Biochemist: The target is the UmuC domain of DNA polymerase IV from Listeria monocytogenes serotype 4b, and the binder is a 68-residue minibinder.

Target sequence: IIHIDMDAFYASVEQRDHPEFRGKPLIIGGDPNKRGVVATCSYEARKFGVHSAMPTRQAAKLCPNGIFIHGNMAHYVEVSNQIREIFSRYTDIIEPLSLDEAYLDVTENKKGMKSATMVAREIQQTIYQELGLTASAGVSFNKFIAKIASDFKKPAGITVVTPEEAEAFLEQIPVTKFYGVG

Starting design: QNMWEKAREYFSPEIVELYKEAYNIAKEMKSKRFKYLVKVAVESAKGDRGAKEAVEILLRVIRRAKNQ

In silico complex, binder last:
Amino acid sequence: IIHIDMDAFYASVEQRDHPEFRGKPLIIGGDPNKRGVVATCSYEARKFGVHSAMPTRQAAKLCPNGIFIHGNMAHYVEVSNQIREIFSRYTDIIEPLSLDEAYLDVTENKKGMKSATMVAREIQQTIYQELGLTASAGVSFNKFIAKIASDFKKPAGITVVTPEEAEAFLEQIPVTKFYGVG
Amino acid sequence: QNMWEKAREYFSPEIVELYKEAYNIAKEMKSKRFKYLVKVAVESAKGDRGAKEAVEILLRVIRRAKNQ
């Protein structure tokens, strides 16, 4: 099982397409003067403690010089479809979780590759080459571990966890990895 | 709550009890980390033959953390 997770998806698309946003704290979400939450933010903004699902007002307090935009959902859907087309080159067993993440079962992949890790690496490289975006991946024996592993080495990381490694891997996960979830 | 109703549709009663135990310990510890991990494990388990192994590993990790 491979879990693919785009690195700061909405923000990375905006920074790819708008050079003026590159290298700056970018927050995609509602108006900070209203009741909204952060949809995603650039890695520059994460250094200030901003994360997904955070109230936009709190993000503005943590990062007063951050750039706040609403984003363009139709464009993110288009990019997501381009990413999913890349997945389809390797497998038909795709479980999308959101615009920016999916599980892939590549046990019997379309290219006859023997290593799920190599499949994940090719997908990561292809996304970068064709779309200019980075993705991270977790490779493991089940979806749960693969999903957790994909967050371990962000951005542009690949983390492989065997059954024998799973317990130690879960024990070493810092609490900060779960900041922007739930 | 509704998470357990869905889990009962997919897993044997034995596995459901393991997930419940893991979640209850995470609640007692007031751990957002472990609550999240249990939730991900339950939601990801559909069609995953390794789901039983995953919850058993997670439960060992949670129990060890509680006893520290």

Where is the site?

Structural biologist: It takes in the target's loop at Phe141 and Asn142, the helix bearing Lys143, Phe144, Lys147 and Ile148, and a largely helical stretch from Ala166 to Lys177. The structures and the changes in binding are all computed, with none confirmed by measurement.

Biochemist: Is binding better after swapping S44A, G50N and R64K into the binder, or not?

Structural biologist: Not better; it's predicted to be about the same, so the starting design stays. Ala44 gives up serine's hydrogen bond to the target's Phe144 backbone but packs against that residue. Asn50 bonds to the Phe141 backbone, and Lys64 preserves the salt bridge to Glu171.

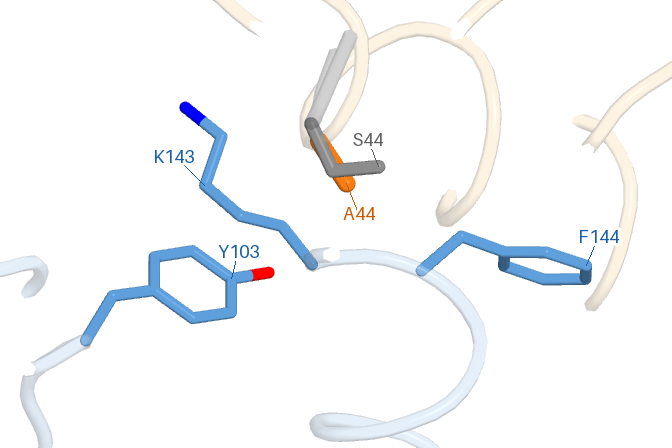
S44A near Tyr103, Lys143 and Phe144, with the old side chain gray, the new one orange and the target's residues blue. Here and below, any dashes link polar atoms that lie close in one sampled model; the text goes by what most predictions agree on, which may be fewer bonds.

Biochemist: Characterise the effect of R33E, S44A, A45S and R64K on binding.

Structural biologist: Slightly favourable in the prediction, making this the best design so far. Glu33 trades arginine's hydrogen bonds to the target backbone at Leu170, Glu171 and Ile173 for contact with Pro174, which the binder's Phe34 now meets too. Ser45 only grazes the target's Phe144. No single swap can take the credit.

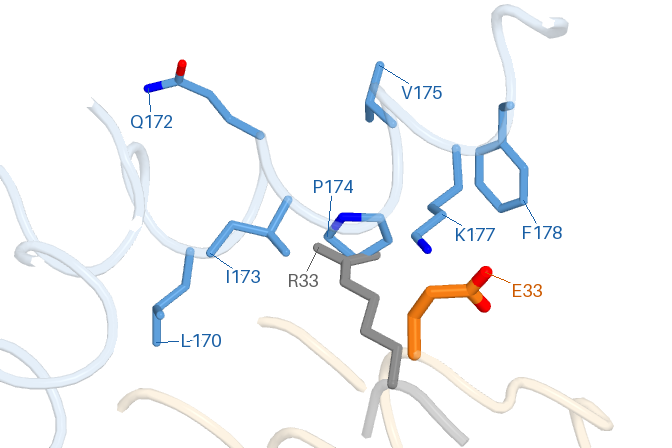
R33E with the target's Leu170, Ile173, Pro174 and Phe178.

Biochemist: What are A41T, D48S, G50L and V61H likely to do to binding?

Structural biologist: Likely diminish it greatly; no reliable bound arrangement is predicted. Beforehand, the binder's Ala41 sits against Phe144, and its Val61 against Glu167, Leu170 and Glu171. Larger, more polar replacements may fit poorly there.

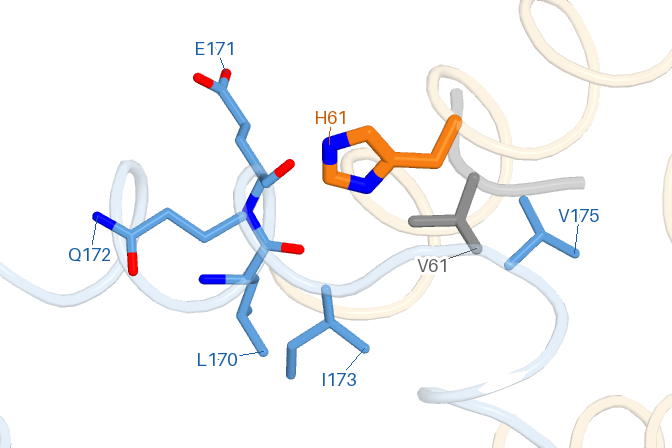
V61H with the target's Leu170, Glu171 and Ile173.

Biochemist: What verdict would you give W4M, K30R and K46R?

Structural biologist: Favourable; predicted binding goes up slightly, and all three carry forward. Binder positions 4 and 30 have no lasting target contact before or after. Arg46 hydrogen-bonds through its backbone to the target's Lys143, which Lys46 only brushes, but that needn't be the cause.

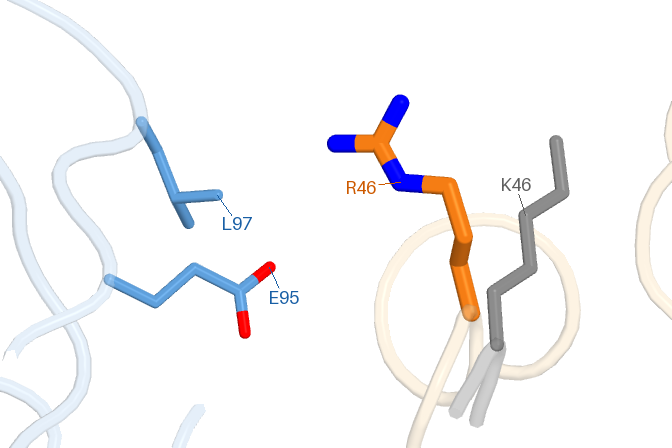
K46R with the target's Glu95 and Leu97.

Biochemist: Is binding better after N2S, K32E, G50N and K66R, or not?

Structural biologist: Better, yes, as modelled, and this becomes the best design so far. Only Asn50 contacts the target, its amide giving the binder's loop a hydrogen bond to the Phe141 backbone. That may help, though the earlier design containing G50N shows no net gain.

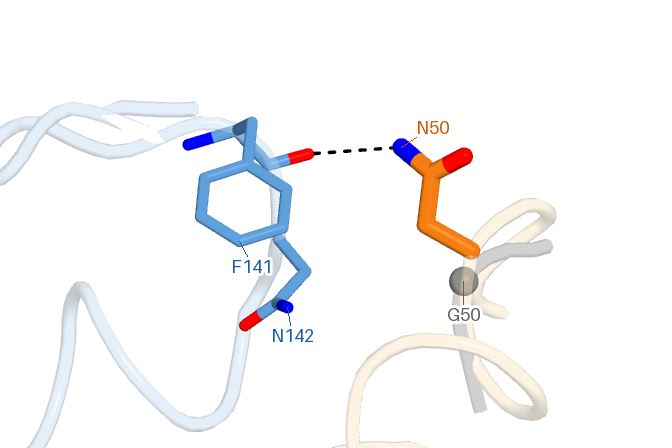
G50N with the target's Phe141 and Asn142.

Biochemist: How would you characterise E33W, A41I and K64N?

Structural biologist: Very unfavourable: predicted binding suffers badly, and the binder can't be placed with confidence. Asparagine lacks the charge Lys64 uses to pair with the target's Glu171, and isoleucine may crowd Phe144. Tryptophan also adds bulk where Glu33 meets the target's Phe178, so the blame is hard to assign.

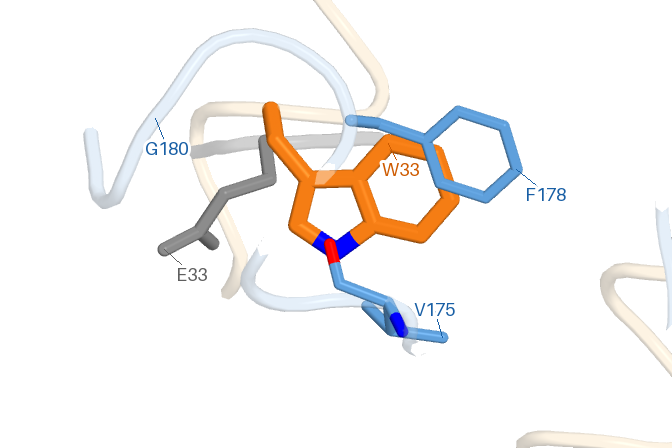
E33W with the target's Val175, Phe178 and Gly180.

Biochemist: What's F34Y alone likely to do?

Structural biologist: Likely nothing much, by the prediction, so Phe34 stays. Either ring rests against the target's Pro174, which suggests that the hydroxyl adds little to this nonpolar contact.

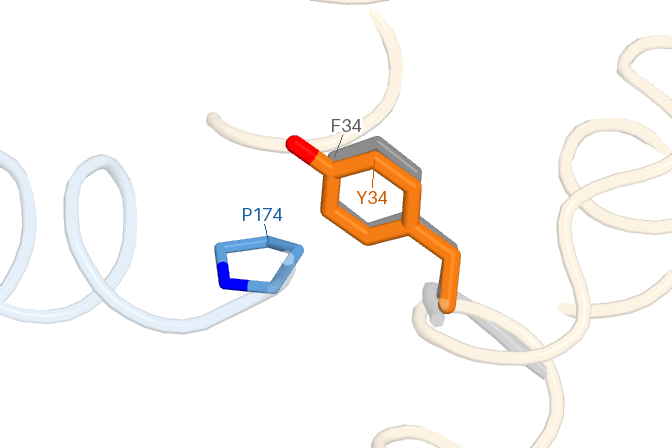
F34Y with the target's Pro174.

Biochemist: Your verdict on F34W, E53W and L58W?

Structural biologist: Unfavourable; computed binding drops steeply, with no dependable pose. The original side chains lie against the target's Pro174, Phe141 and Phe144, respectively. Tryptophan can pack well with such rings, but only given room, which may be lacking here.

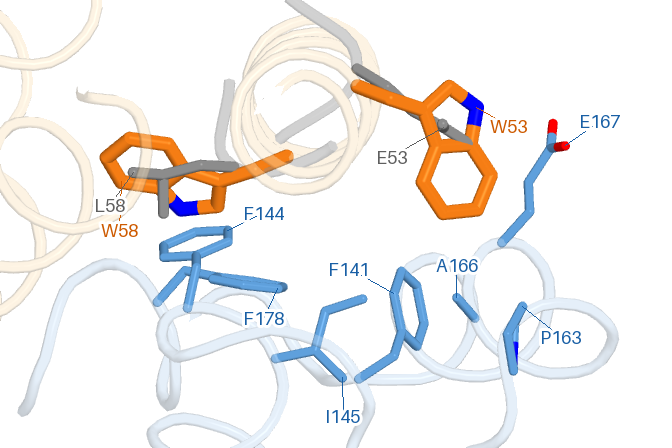
E53W and L58W with the target's Phe141, Phe144, Ala166 and Glu167.

Biochemist: Is binding better after E33R alone, or not?

Structural biologist: Not better; it's essentially unchanged in the model, and Glu33 stays. Arginine recovers hydrogen bonds to the target backbone at Leu170 and Ile173. Meanwhile the binder's Phe34 leaves Pro174 and its Arg49 loses a salt bridge to Asp105, so gains and losses may cancel.

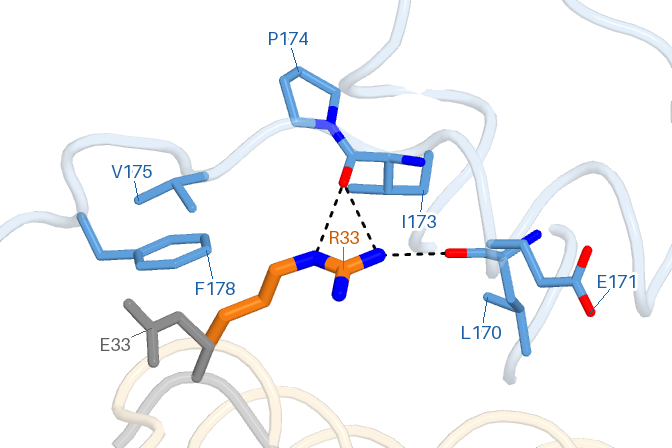
E33R with the target's Leu170, Ile173 and Val175.

Biochemist: Characterise the effect of R46E.

Structural biologist: Unfavourable: predicted binding suffers, so Arg46 stays. Its backbone bond to the target's Lys143 survives, but binder residues 33 and 34 lose their packing on Phe178 and Pro174. The target's Glu95 is in the vicinity and might disfavour a negative charge in this loop, though that is inference.

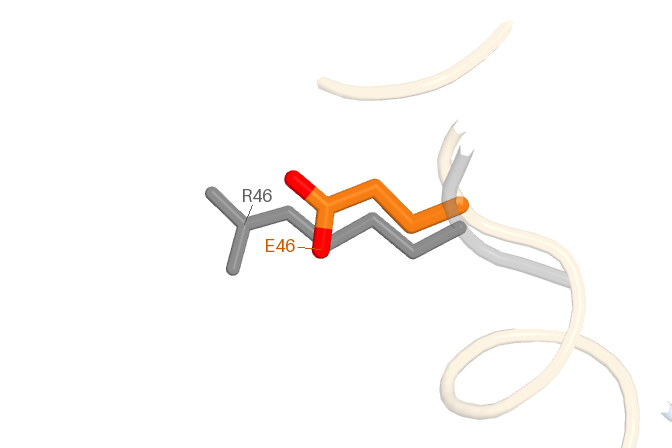
R46E, with no target residue close enough to be drawn.

Biochemist: What are M4W, E33R, S45N and R46K likely to do?

Structural biologist: Likely very little; the prediction is level, and none is kept. Asn45 hydrogen-bonds to the target's Asn142 and the Phe144 backbone, and Arg33 again reaches the backbone around Leu170. However, the binder's Phe34, Ala54 and Ile57 each lose packing, perhaps offsetting those bonds.

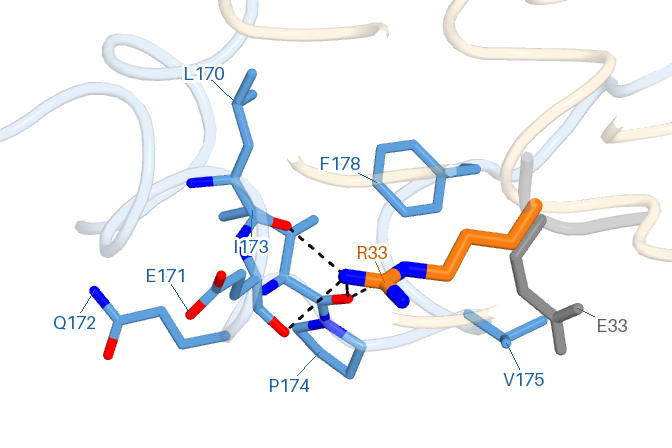
E33R with the target's Leu170, Glu171, Ile173 and Phe178.

Biochemist: What verdict would you give F34L, N50L, V61M and K64I?

Structural biologist: Unfavourable; modelled binding goes far down. Leu34 loses the target's Pro174, Leu50 touches Phe141 without asparagine's hydrogen bond, and Ile64 cannot form the salt bridge to Glu171. Met61 holds Leu170 and Glu171 but leaves Glu167. Replacing matched polar groups with hydrocarbon plausibly accounts for part of the loss.

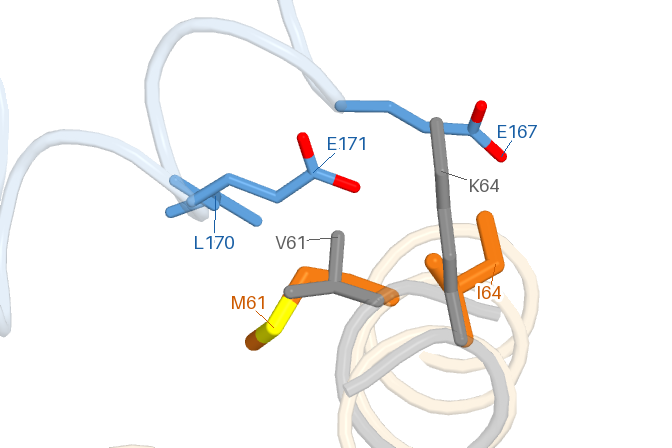
V61M and K64I with the target's Glu167, Leu170 and Glu171.

Biochemist: Is binding better after D48E, or not?

Structural biologist: Better, yes, by a slight predicted margin, and it is now the best design so far. The longer Glu48 still lies against the target's Lys143 but gives up aspartate's hydrogen bond to that backbone. The binder's Val40 gains contact with Ile148, and its Ala44 with Lys143. Improved helix packing may outweigh the lost polar contacts, which include those of the binder's Arg46 and Arg49.

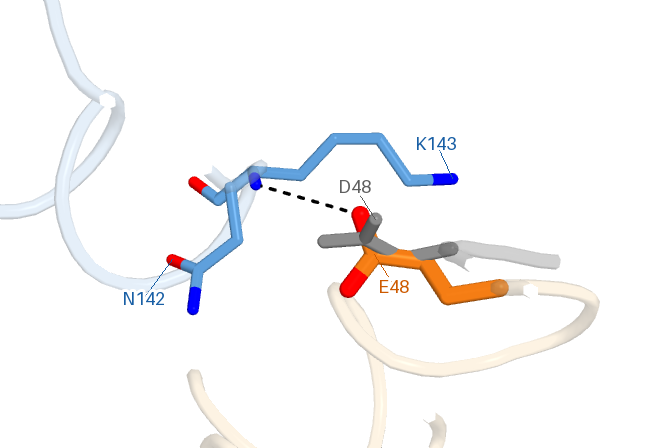
D48E with the target's Asn142 and Lys143.

Biochemist: Characterise the effect of R60K.

Structural biologist: Neutral: computed binding hardly alters, and Arg60 stays. Both side chains pack against the target's Glu167 and form a salt bridge with it, so either positive group seems to serve.

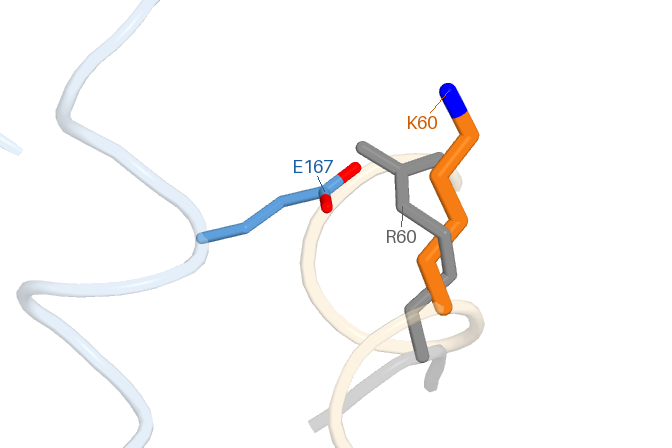
R60K with the target's Glu167.

Biochemist: What are Y36V, E48Y, A54L and L58S likely to do?

Structural biologist: Likely diminish binding sharply; the prediction finds no convincing placement. The binder's Ala54 and Leu58 both meet the target's Phe144 beforehand. Enlarging one while making the other small and polar could spoil the seat for that ring, although the other swaps may contribute.

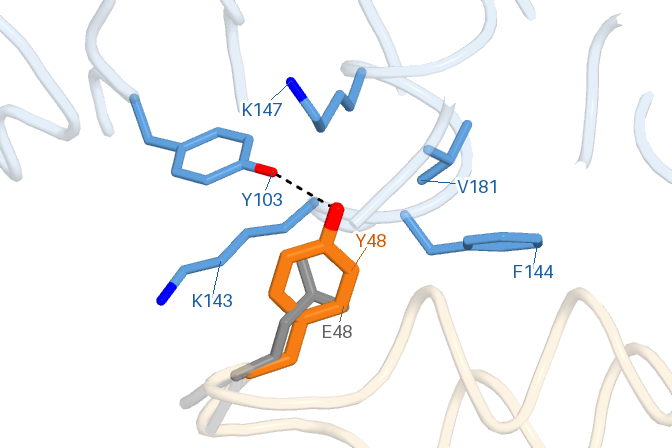
E48Y with the target's Tyr103, Lys143, Phe144 and Lys147.

Biochemist: And the verdict on A41V, A44D, E53L and V61R?

Structural biologist: Strongly unfavourable for predicted binding, with the pose left uncertain. Val41 and Asp44 bring bulk and charge where alanines touch the target's Phe144. Leu53 cannot keep glutamate's hydrogen bond to Asn142, and Arg61 puts a long, charged chain where valine meets Leu170. Any of these could be responsible.

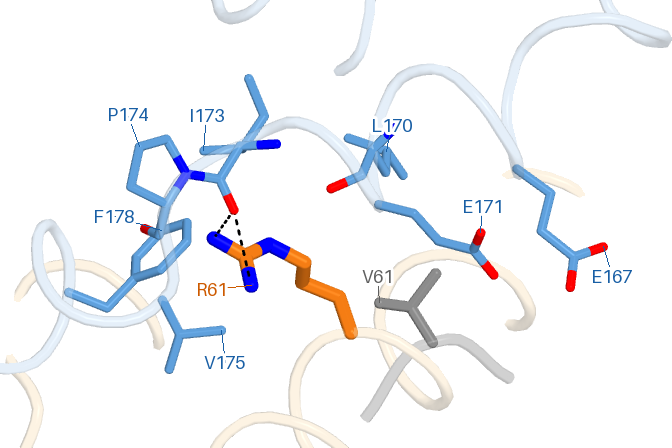
V61R with the target's Glu167, Leu170 and Glu171.

Biochemist: Is binding better after E14D, E33R, V40Y and A41L, or not?

Structural biologist: It's predicted to be far worse. Yet Tyr40 keeps valine's partners and adds a hydrogen bond to the target's Phe178 backbone, Leu41 still meets Phe144, and Asp14 is off the interface. The contacts don't readily explain the drop. Since E33R alone is neutral earlier, I suspect the bulk at binder positions 40 and 41, especially as Ala54 loses its contact with the target's Phe144.

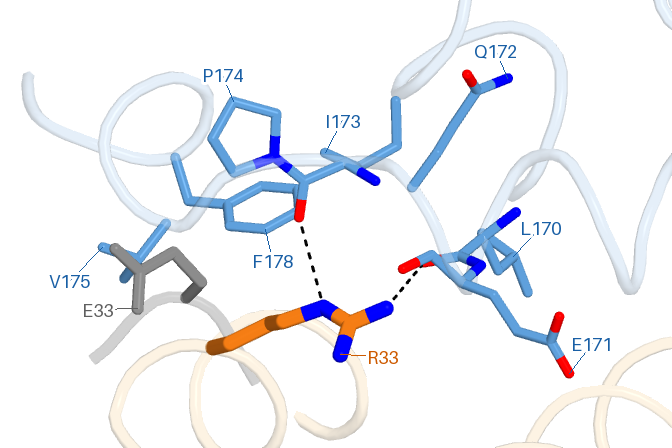
E33R with the target's Leu170, Glu171, Ile173 and Val175.

Biochemist: Characterise the effect of A54Y.

Structural biologist: Very unfavourable: modelled binding suffers greatly from this one swap. Alanine tucks against the target's Phe144, whereas tyrosine lies on Phe141 and Asn142, hydrogen-bonding to the latter. The binder's Glu48 and Glu53 also lose packing on Lys143 and Phe141. The ring probably cannot fit alanine's space and shifts the interface.

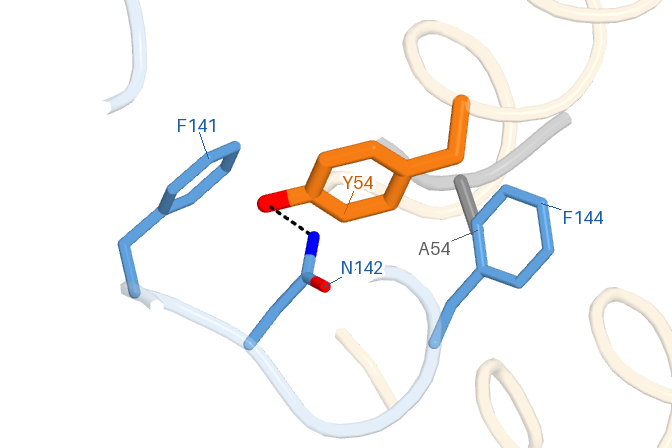
A54Y with the target's Phe141, Asn142 and Phe144.

Biochemist: Which design is best overall?

Structural biologist: The one completed by D48E, which also carries N2S, W4M, K30R, K32E, R33E, S44A, A45S, K46R, G50N, R64K and K66R. It is predicted to bind far better than the start, with moderate confidence in its interface.

Final design: QSMMEKAREYFSPEIVELYKEAYNIAKEMRSEEFKYLVKVAVEASRGERNAKEAVEILLRVIRKARNQ

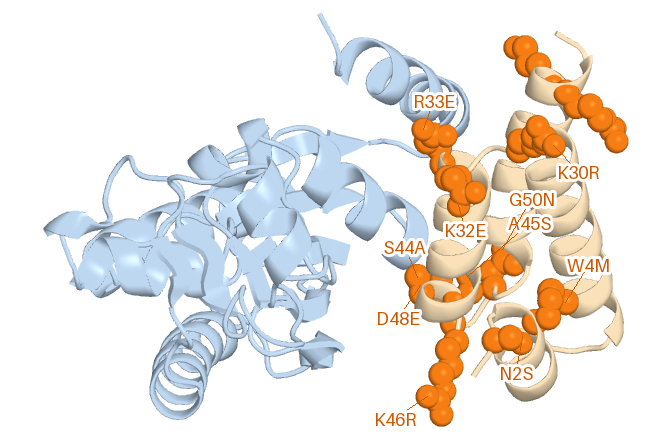
The whole final complex, with the target pale blue, the binder pale orange and side chains that differ from the start as orange spheres.

Biochemist: So what does this target want from a binder?

Structural biologist: The predictions favour a close nonpolar fit around the target's Phe144, supplied by Val40, Ala41 and Ala44 on the binder's third helix and Ala54 and Leu58 on its fourth. The binder's Leu37, Ile57 and Val61 extend that packing to Ile148, Phe141 and Leu170, respectively, and phenylalanine or tyrosine at 34 covers Pro174.

Around that core, they favour positive side chains at binder positions 60 and 64, facing the target's Glu167 and Glu171. Glutamate at 48 has a slight edge over aspartate beside Lys143, glutamate at 53 bonds to Asn142, and asparagine at 50 can reach the Phe141 backbone, though that bond isn't a steady feature of the final model. Position 33 accepts glutamate or arginine.

They argue against glutamate at 46 and a large ring at 54, each shown by a lone swap. Every design that enlarges 41 or 61 also fares far worse, though always with other swaps present. An extra hydrogen bond appears to be poor compensation for disturbing the fit around the target's Phe144.